# Side-chain changes at the interface of a nanobody and a family 92 glycosyltransferase

An arginine on a helix lined with aspartates marked the site studied on the target, a glycosyltransferase family 92 protein from Steinernema hermaphroditum. Nothing was measured: all structures and outcomes here were computed predictions.

Target sequence: MATVAPLYEDDFCLVGDQNLTIKKYFFPSRKNVVLSVDDIRVVYFAPQDESKYANIRTWGKTKNECYWAPDFRRCLPGNKHRRHNVVVDIEDGLRRGFTVENIDAFLDAIRSVCSFHIIIADNLNV

Starting nanobody (VHH) sequence: EVQLVESGGGLVQAGGFLRLSCELRGSTFSFYPMAWFRQAPGKEREFVAGMNRRKATTEFVKGRFTISRDNAKSTVYLQMSSLKPEDTAIYFCARLKPSVTSNYTEESYYWGRGTQVTVSS

Predicted starting complex, target first:
């Protein structure tokens, strides 16, 4: 049986040929959520050090139906490491937020497996 | 140093077929999306077909064109069938640049020089 290396992986997510896994998505259970790359319609992203967005939480659901995987540094001052907040939308009524450590490599992986019609937005105006 | 070399264009009668080829040199082949665009005289360049690691997408041709790839040869193909005079254009191979944050502008791609397809009535 052959193992398949991920196209992108960090502490917060994994992009494979078929799936995006958001690691430790639920709190406190720390269960992952797995999304089919075929379902992803929109990917939003912004640097974590941008303070202008209202729909960001350390974890859990926002008023606008976005559920954030835990990142306890996401909302703390001084988080200036090249990390990004990412929101994916699969048009099921719930947007899913998480952290990505290398946005360029993450987006390259997403574009390699997702629809040519995927929307990539360099903002979190969700 | 990314180079895209198209071939297979030519003159063909309506109802005919052609197979365009595009060889990628100077970069990792199978990771980044590949696409075919076309540009008729006096018109803007338009997306025809694309292929990522998994799936093909086509537009404007209602199933008459099929994109495929051969990773061993670092080559993407456009199989064109039931050709019509309105398919006459220069066909360009394109490969998406790394780290693109915008949606599909001409600056998002490395471009080949193009191959002419002419379909006579």
């Amino acid at each position: 049986m052959a193992t398949v290396a991920p196209l992108y992986e960090d502490d917060f997510c994994l992009v494979g040929d078929q799936n995006l896994t958001i690691k430790k998505y639920f709190f406190p259970s720390r269960k992952n959520v797995v999304l089919s790359v075929d379902d992803i319609r929109v990917v939003y992203f912004a640097p974590q050090d941008e303070s202008k967005y209202a729909n960001i939480r350390t974890w859990g659901k926002t008023k606008n139906e976005c559920y954030w995987a835990p990142d306890f540094r996401r909302c703390l001052p001084g988080n200036k490491h090249r990390r990004h907040n990412v929101v994916v939308d699969i048009e099921d009524g719930l947007r899913r937020g998480f952290t990505v450590e290398n946005i360029d490599a993450f987006l390259d992986a997403i574009r390699s497996v997702c629809s040519f019609h995927i929307i990539i937005a360099d903002n979190l105006n969700v | 140093e990314v180079q895209l070399v198209e071939s297979g264009g030519g003159l063909v009668q309506a109802g005919g077929f052609l197979r365009l080829s595009c060889e990628l040199r100077g970069s990792t082949f199978s990771f980044y999306p590949m696409a075919w665009f076309r540009q008729a005289p006096g018109k803007e360049r338009e997306f025809v077909a694309g292929m990522n690691r998994r799936k093909a997408t086509t537009e404007f041709v209602k199933g008459r064109f099929t994109i495929s790839r051969d990773n061993a040869k670092s080559t993407v193909y456009l199989q064109m069938s039931s050709l019509k005079p309105e398919d006459t254009a220069i066909y360009f191979c394109a490969r998406l640049k790394p780290s693109v944050t915008s949606n599909y502008t001409e600056e998002s791609y490395y471009w080949g020089r193009g191959t002419q397809v002419t379909v006579s009535s």

Residues were numbered sequentially along each chain, not by an antibody scheme. In the starting model, the binder's CDR3 met that arginine, R111, and the nearby D104 and D108. CDR1 lay against the same helix, while CDR2 reached target D17, D38 and the stretch from S112 to H117. Each trial altered the parent sequence, meaning the best design up to that point. All changes were in the binder.

## CDR2 near target D38

Trial 1 made K55->H, replacing a lysine that formed a salt bridge with target D38. The change seemed to enhance predicted affinity and was carried forward. H55 hydrogen-bonded to D38 and the backbone of V113, and rested against C114 and S115. Binder N52 gained hydrogen bonds to the backbone of target R111 and S112, although binder R54 lost its hydrogen bond to Q18 and T101 its contact with F45. The compact ring probably helped by engaging the end of the helix while still reaching D38.

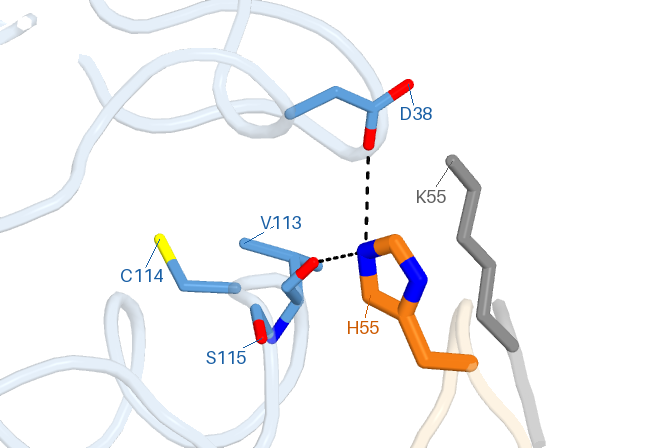
K55->H beside target D38, V113, C114 and S115, with the old side chain in gray, the new one in orange and target residues in blue. These views use one predicted model apiece and draw its polar contacts as dashes; the description keeps to bonds found in a majority of the models.

## CDR1 and CDR3 along the target helix

Trial 2 combined F29->L/T101->S. F29 had no stable contact with the target, and T101 only grazed target R111, I120 and D122. Predicted binding was far worse than that of the parent sequence, which was kept. The variant could not be placed reliably, so no contacts explained the loss. F29 may have supported the shape of CDR1, but its role was not isolated.

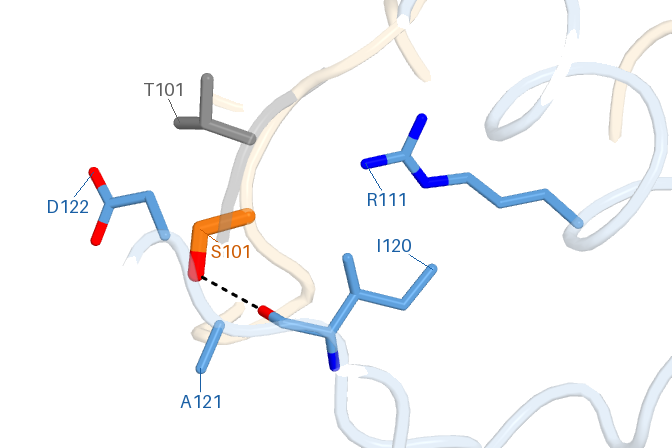
T101->S with target R111, I120, A121 and D122.

Trial 3 tested S99->Y, at a serine that lay against target D104 and hydrogen-bonded through its backbone to D108. What the change did to modelled binding was weaken it, and it was not adopted. Y99 kept those interactions and added packing against D108. The ring thus sat among carboxylates, probably a poor setting for a large, mostly nonpolar group.

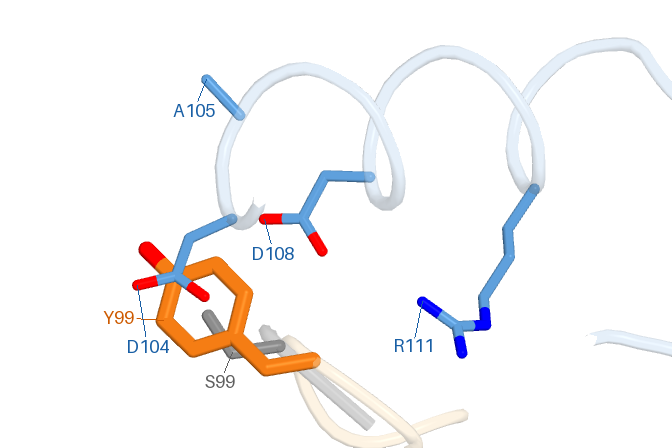
S99->Y with target D104, A105, D108 and R111.

Trial 4 introduced F31->R/S102->R. F31 nestled against target L7, D108, A109 and S112, whereas S102 merely brushed I120. The main finding was a greatly weakened predicted interaction, and the pair was dropped. R31 retained only a marginal contact with S112, and R102 still just brushed I120. Losing the aromatic packing was the likelier cause, though the changes were not tested apart.

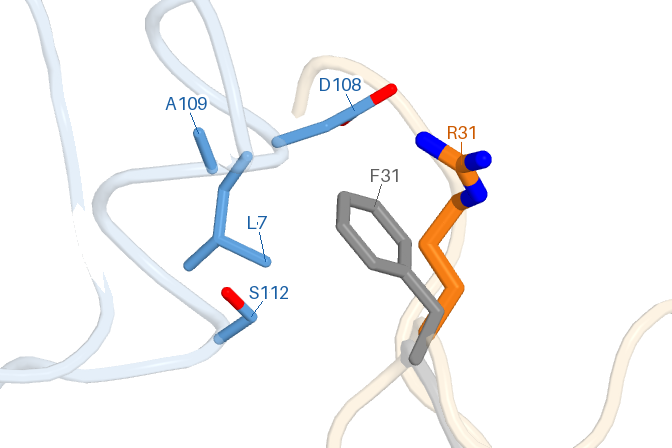
F31->R with target L7, D108, A109 and S112.

Trial 5 made S99->Y/V100->D/T105->Q. S99 contacted target D104 and D108, V100 met R111 through packing and a backbone hydrogen bond, and T105 had no lasting contact. Against the parent sequence, the set was predicted to leave binding about unchanged, and it was not retained. Y99 now lay against target L107, R111 and I120, while binder K97 took up a backbone hydrogen bond to R111 and T101 reached F45 and D104. The more hydrophobic setting for the ring may have been offset by D100 sitting near the like charge of target D104.

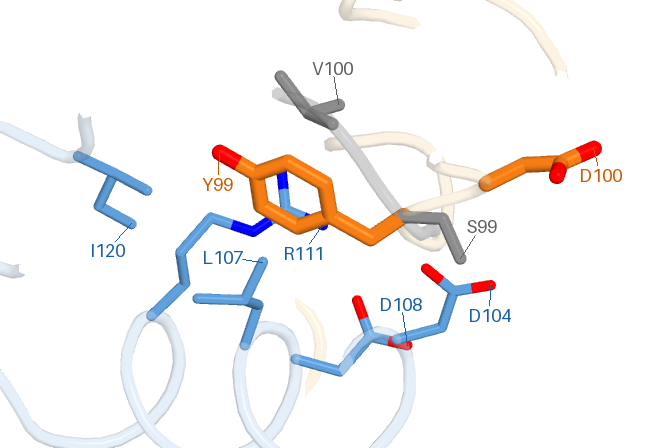
S99->Y/V100->D with target D104, L107, D108, R111 and I120.

Trial 6 made S99->Y/V100->D/T101->S, replacing the same serine and valine along with the threonine that skimmed target R111, I120 and D122. The set seemed to enhance predicted affinity and entered the parent sequence. Y99 contacted target F45, L107, R111 and I120 and kept its backbone bond to D108. S101 touched F45 and hydrogen-bonded to D104 through both backbone and side chain, and binder K97 again bonded to R111.

Fuller packing of the tyrosine and the serine's hydrogen bonds plausibly outweighed the remaining repulsion between D100 and target D104. Since S99->Y alone had been unfavorable, its value appeared to depend on its neighbors in the loop.

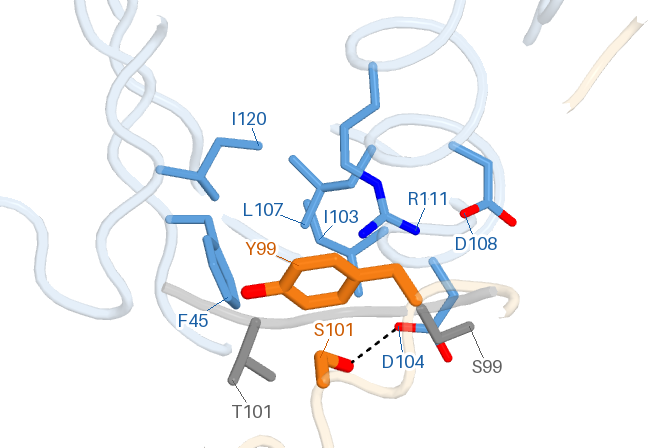
S99->Y/T101->S with target F45, I103, D104, L107, D108, R111 and I120.

Trial 7 tested F31->P, removing the ring that covered target L7, D108, A109 and S112. Computed binding was worse than that of the parent sequence, so F31 stayed. P31 scarcely reached S112, and binder Y32 lost its contact with D108. Proline was probably too small to cover this patch and may also have bent the loop.

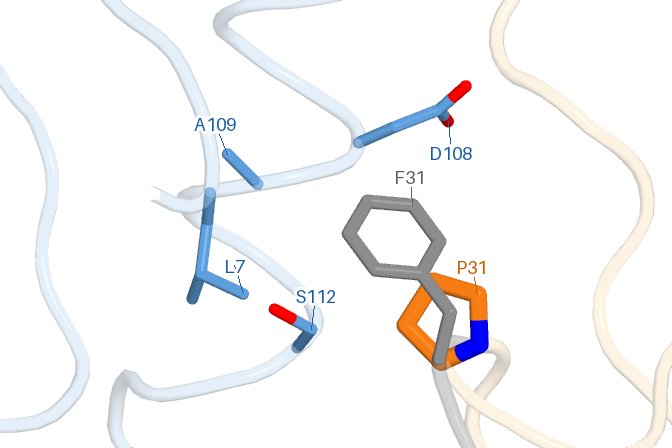
F31->P with target L7, D108, A109 and S112.

## The surroundings of target F116 and the periphery

Trial 8 paired G50->Y/H55->N. G50 lay just within reach of target F116, and H55 linked D38 with V113, C114 and S115. The effect on predicted binding was to weaken it greatly, and the pair was discarded. Y50 pressed against F116, but the binder shifted, N55 held no stable contact, and binder F31 lost D108, A109 and S112. The added bulk may have displaced the binder, the shorter asparagine may have released it, or both.

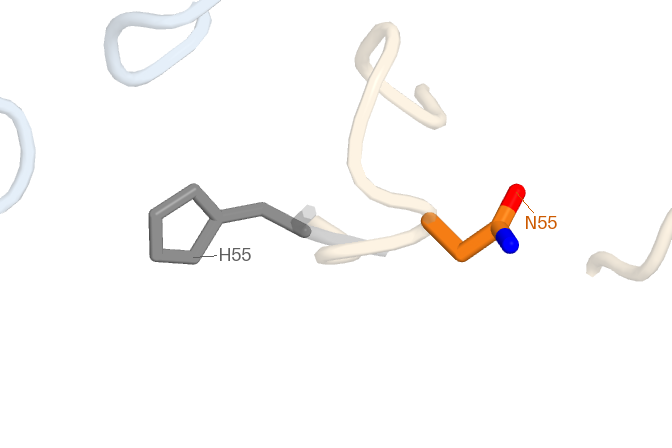
H55->N, with the old binder laid onto the new pose and no target residue close enough to draw.

Trial 9 made Y109->F at a binder position with no persistent target contact. The change left the modelled interaction essentially alone, and the parent sequence stood. F109 made no such contact either, suggesting that the hydroxyl mattered little to the interface.

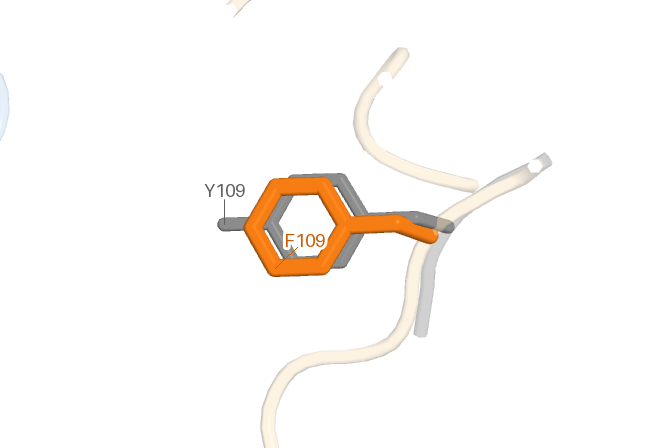
Y109->F, with no target residue close enough to draw.

Trial 10 introduced G50->L/M51->V, where both original residues lightly touched target F116. Against the parent sequence, the pair was predicted to give a far poorer binder and was rejected. No dependable pose emerged to explain this. As in trial 8, a large side chain had replaced G50, which hinted at limited room there, but each trial included another change.

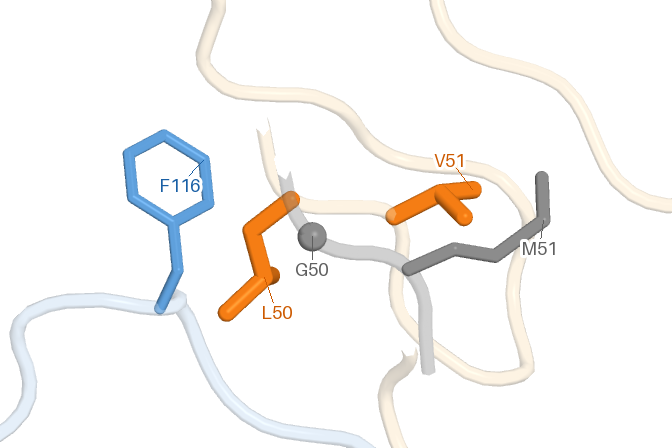
G50->L/M51->V with target F116.

Trial 11 combined Y32->R/P33->S/P98->S. Y32 rested on target D108 and P33 on R111 and F116, while P98 grazed D108 and R111. The set seemed to diminish predicted affinity sharply and was not kept. The binder's placement became uncertain. Removing the prolines may have loosened CDR1 and CDR3, but that could not be separated from the loss of the tyrosine ring.

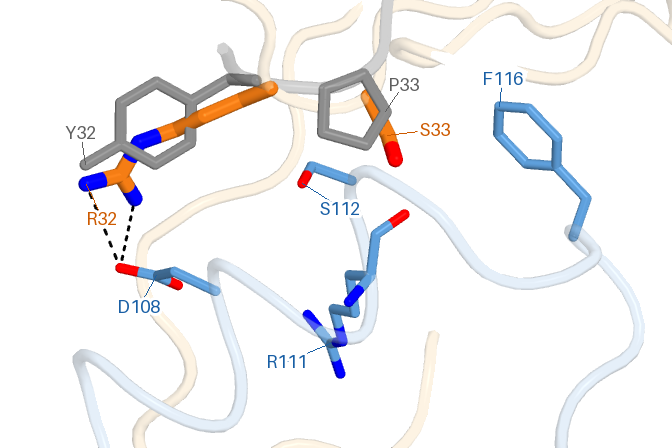
Y32->R/P33->S with target D108, R111, S112 and F116.

## The target helix and its C-terminal end

Trial 12 made F31->L/H55->V/Y99->N. F31 covered the patch around target L7 and A109, H55 bonded to D38 and V113, and Y99 lay on F45, L107, R111 and I120. Predicted binding was far worse than that of the parent sequence, which remained in place. L31 and V55 made only glancing contacts, and N99 lay against D104, keeping the backbone bond to D108. Each ring had given way to a smaller side chain, so the loss probably reflected reduced packing, in unknown shares.

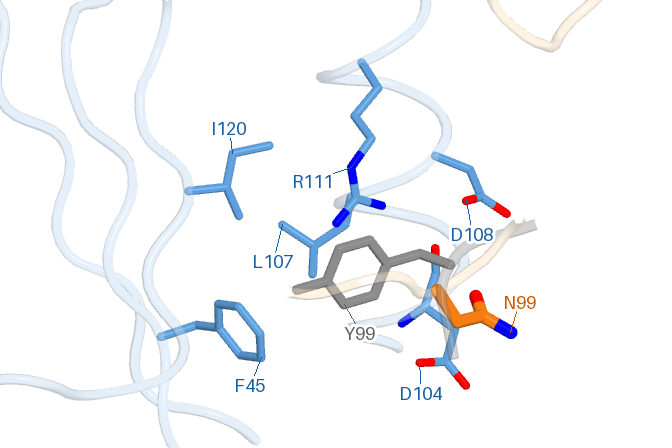
Y99->N with target F45, D104, L107, D108, R111 and I120.

Trial 13 tested N52->Y/E59->Y. N52 hydrogen-bonded to the backbone of target R111, S112 and C114 and touched F116, while E59 was in faint contact with H117. What the pair did to computed binding was weaken it severely, and it was set aside. The variant had no trustworthy pose. A tyrosine probably could not fit where the small amide met the end of the helix, although E59->Y may have contributed.

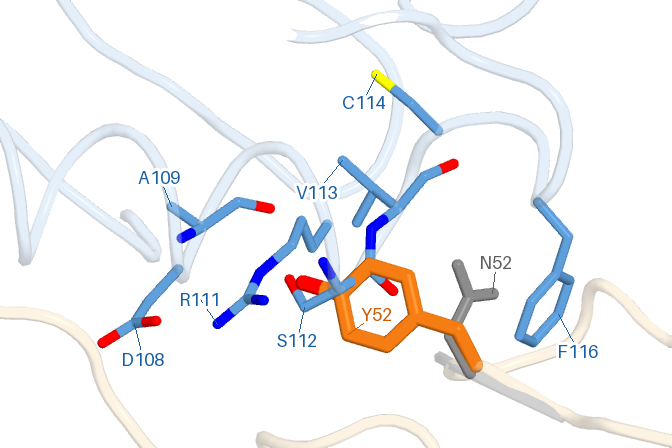
N52->Y, with the variant laid onto the earlier design's pose, near target R111, S112, V113, C114 and F116.

Trial 14 introduced H55->R/Y99->I, replacing the histidine beside target D38 and the tyrosine on F45, L107, R111 and I120. The pair left the predicted interaction about the same, and the parent sequence was retained. R55 formed a salt bridge with D38 and touched S115. I99 lay against D104, L107, D108 and R111, while binder Y104 picked up target F45 and I120. That tyrosine may have compensated by covering the surface Y99 had vacated.

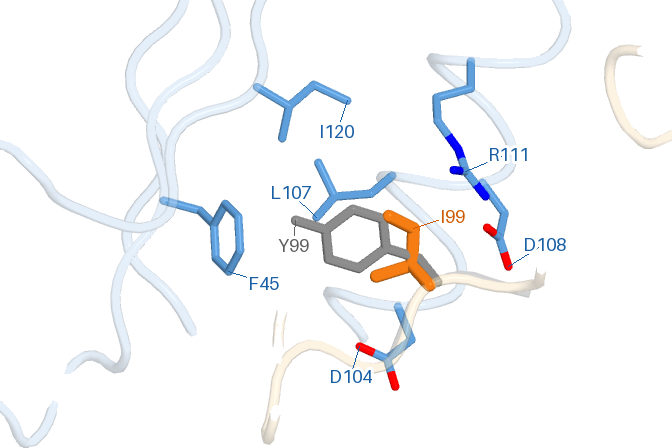
Y99->I with target F45, D104, L107, D108, R111 and I120.

Trial 15 made N52->P alone, removing the amide that bonded to the backbone of target R111, S112 and C114. Against the parent sequence, the change was predicted to leave a far poorer binder, so N52 stayed. The complex could not be modelled with confidence. Proline donates no hydrogen bonds and restricts the backbone, and either property could have disrupted CDR2 here.

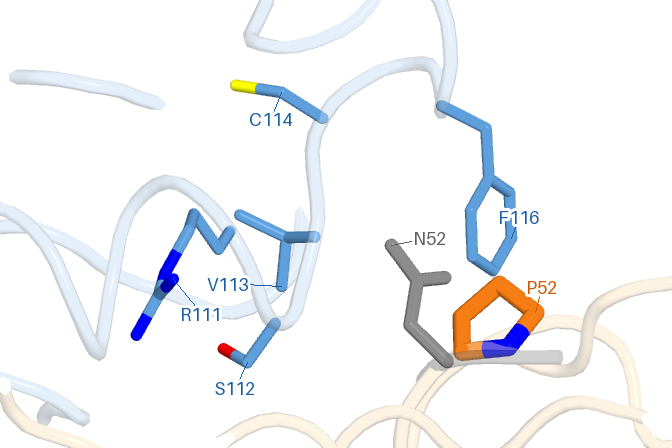
N52->P, with the variant laid onto the earlier design's pose, beside target R111, S112, V113, C114 and F116.

Trial 16 combined Y32->W/T105->Q. Y32 lay against target D108, and T105 had no consistent partner on the target. The pair seemed to enhance predicted affinity and was carried forward. W32 still rested on D108, Q105 made no stable contact, and binder P33 lost its packing against F116, so the contacts did not explain the gain. The larger indole may have covered the helix better, but neither change was tested alone.

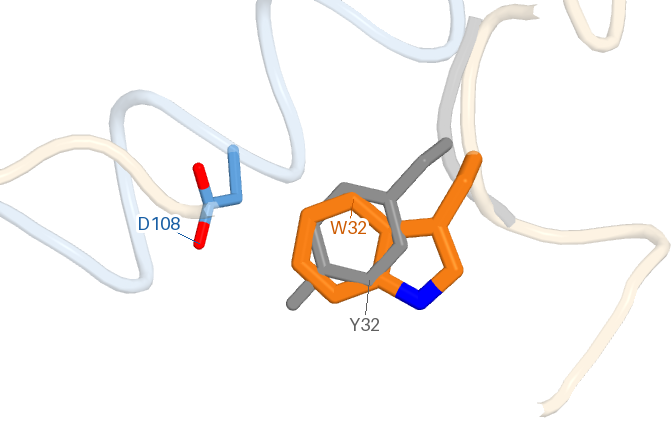
Y32->W with target D108.

## The interface as a whole

The best design came from trial 16 and carried Y32->W/K55->H/S99->Y/V100->D/T101->S/T105->Q. It was predicted to bind far better than the starting nanobody, with a confidently modelled interface.

Final sequence: EVQLVESGGGLVQAGGFLRLSCELRGSTFSFWPMAWFRQAPGKEREFVAGMNRRHATTEFVKGRFTISRDNAKSTVYLQMSSLKPEDTAIYFCARLKPYDSSNYQEESYYWGRGTQVTVSS

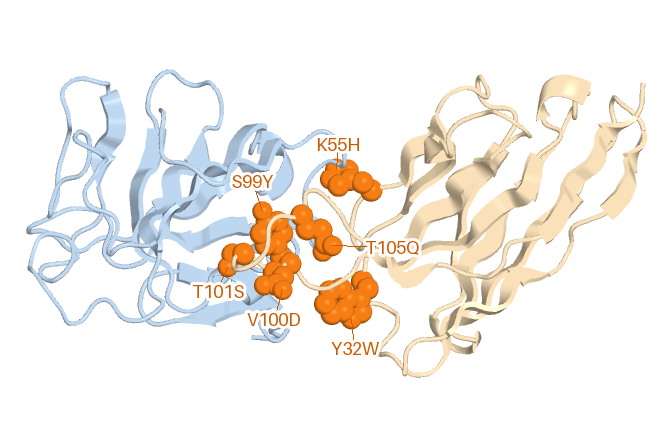
The final complex, with the target in pale blue, the binder in pale orange and side chains that differ from the start as orange spheres.

In CDR1, the predictions favored phenylalanine at binder position 31, over target L7 and A109, and an aromatic ring at 32 against D108. In CDR2, they favored asparagine at 52 to bond with the backbone at the end of the helix, and a side chain at 55 able to reach D38. Histidine outperformed lysine there, and arginine was tolerated alongside Y99->I. Binder R53 and R54 formed salt bridges with target D17 and D38, respectively, but were never varied. In CDR3, the favored arrangement was Y99, D100 and S101 together, placing a large side chain on target F45, L107, R111 and I120 and a small hydroxyl beside D104.

The predictions disfavored proline at binder position 31 or 52, and tyrosine at 99 without the accompanying loop changes. On the less direct evidence of combined changes, they also argued against other nonaromatic residues at 31, bulk at 50 or 52, short side chains at 55, and removal of the prolines at 33 and 98.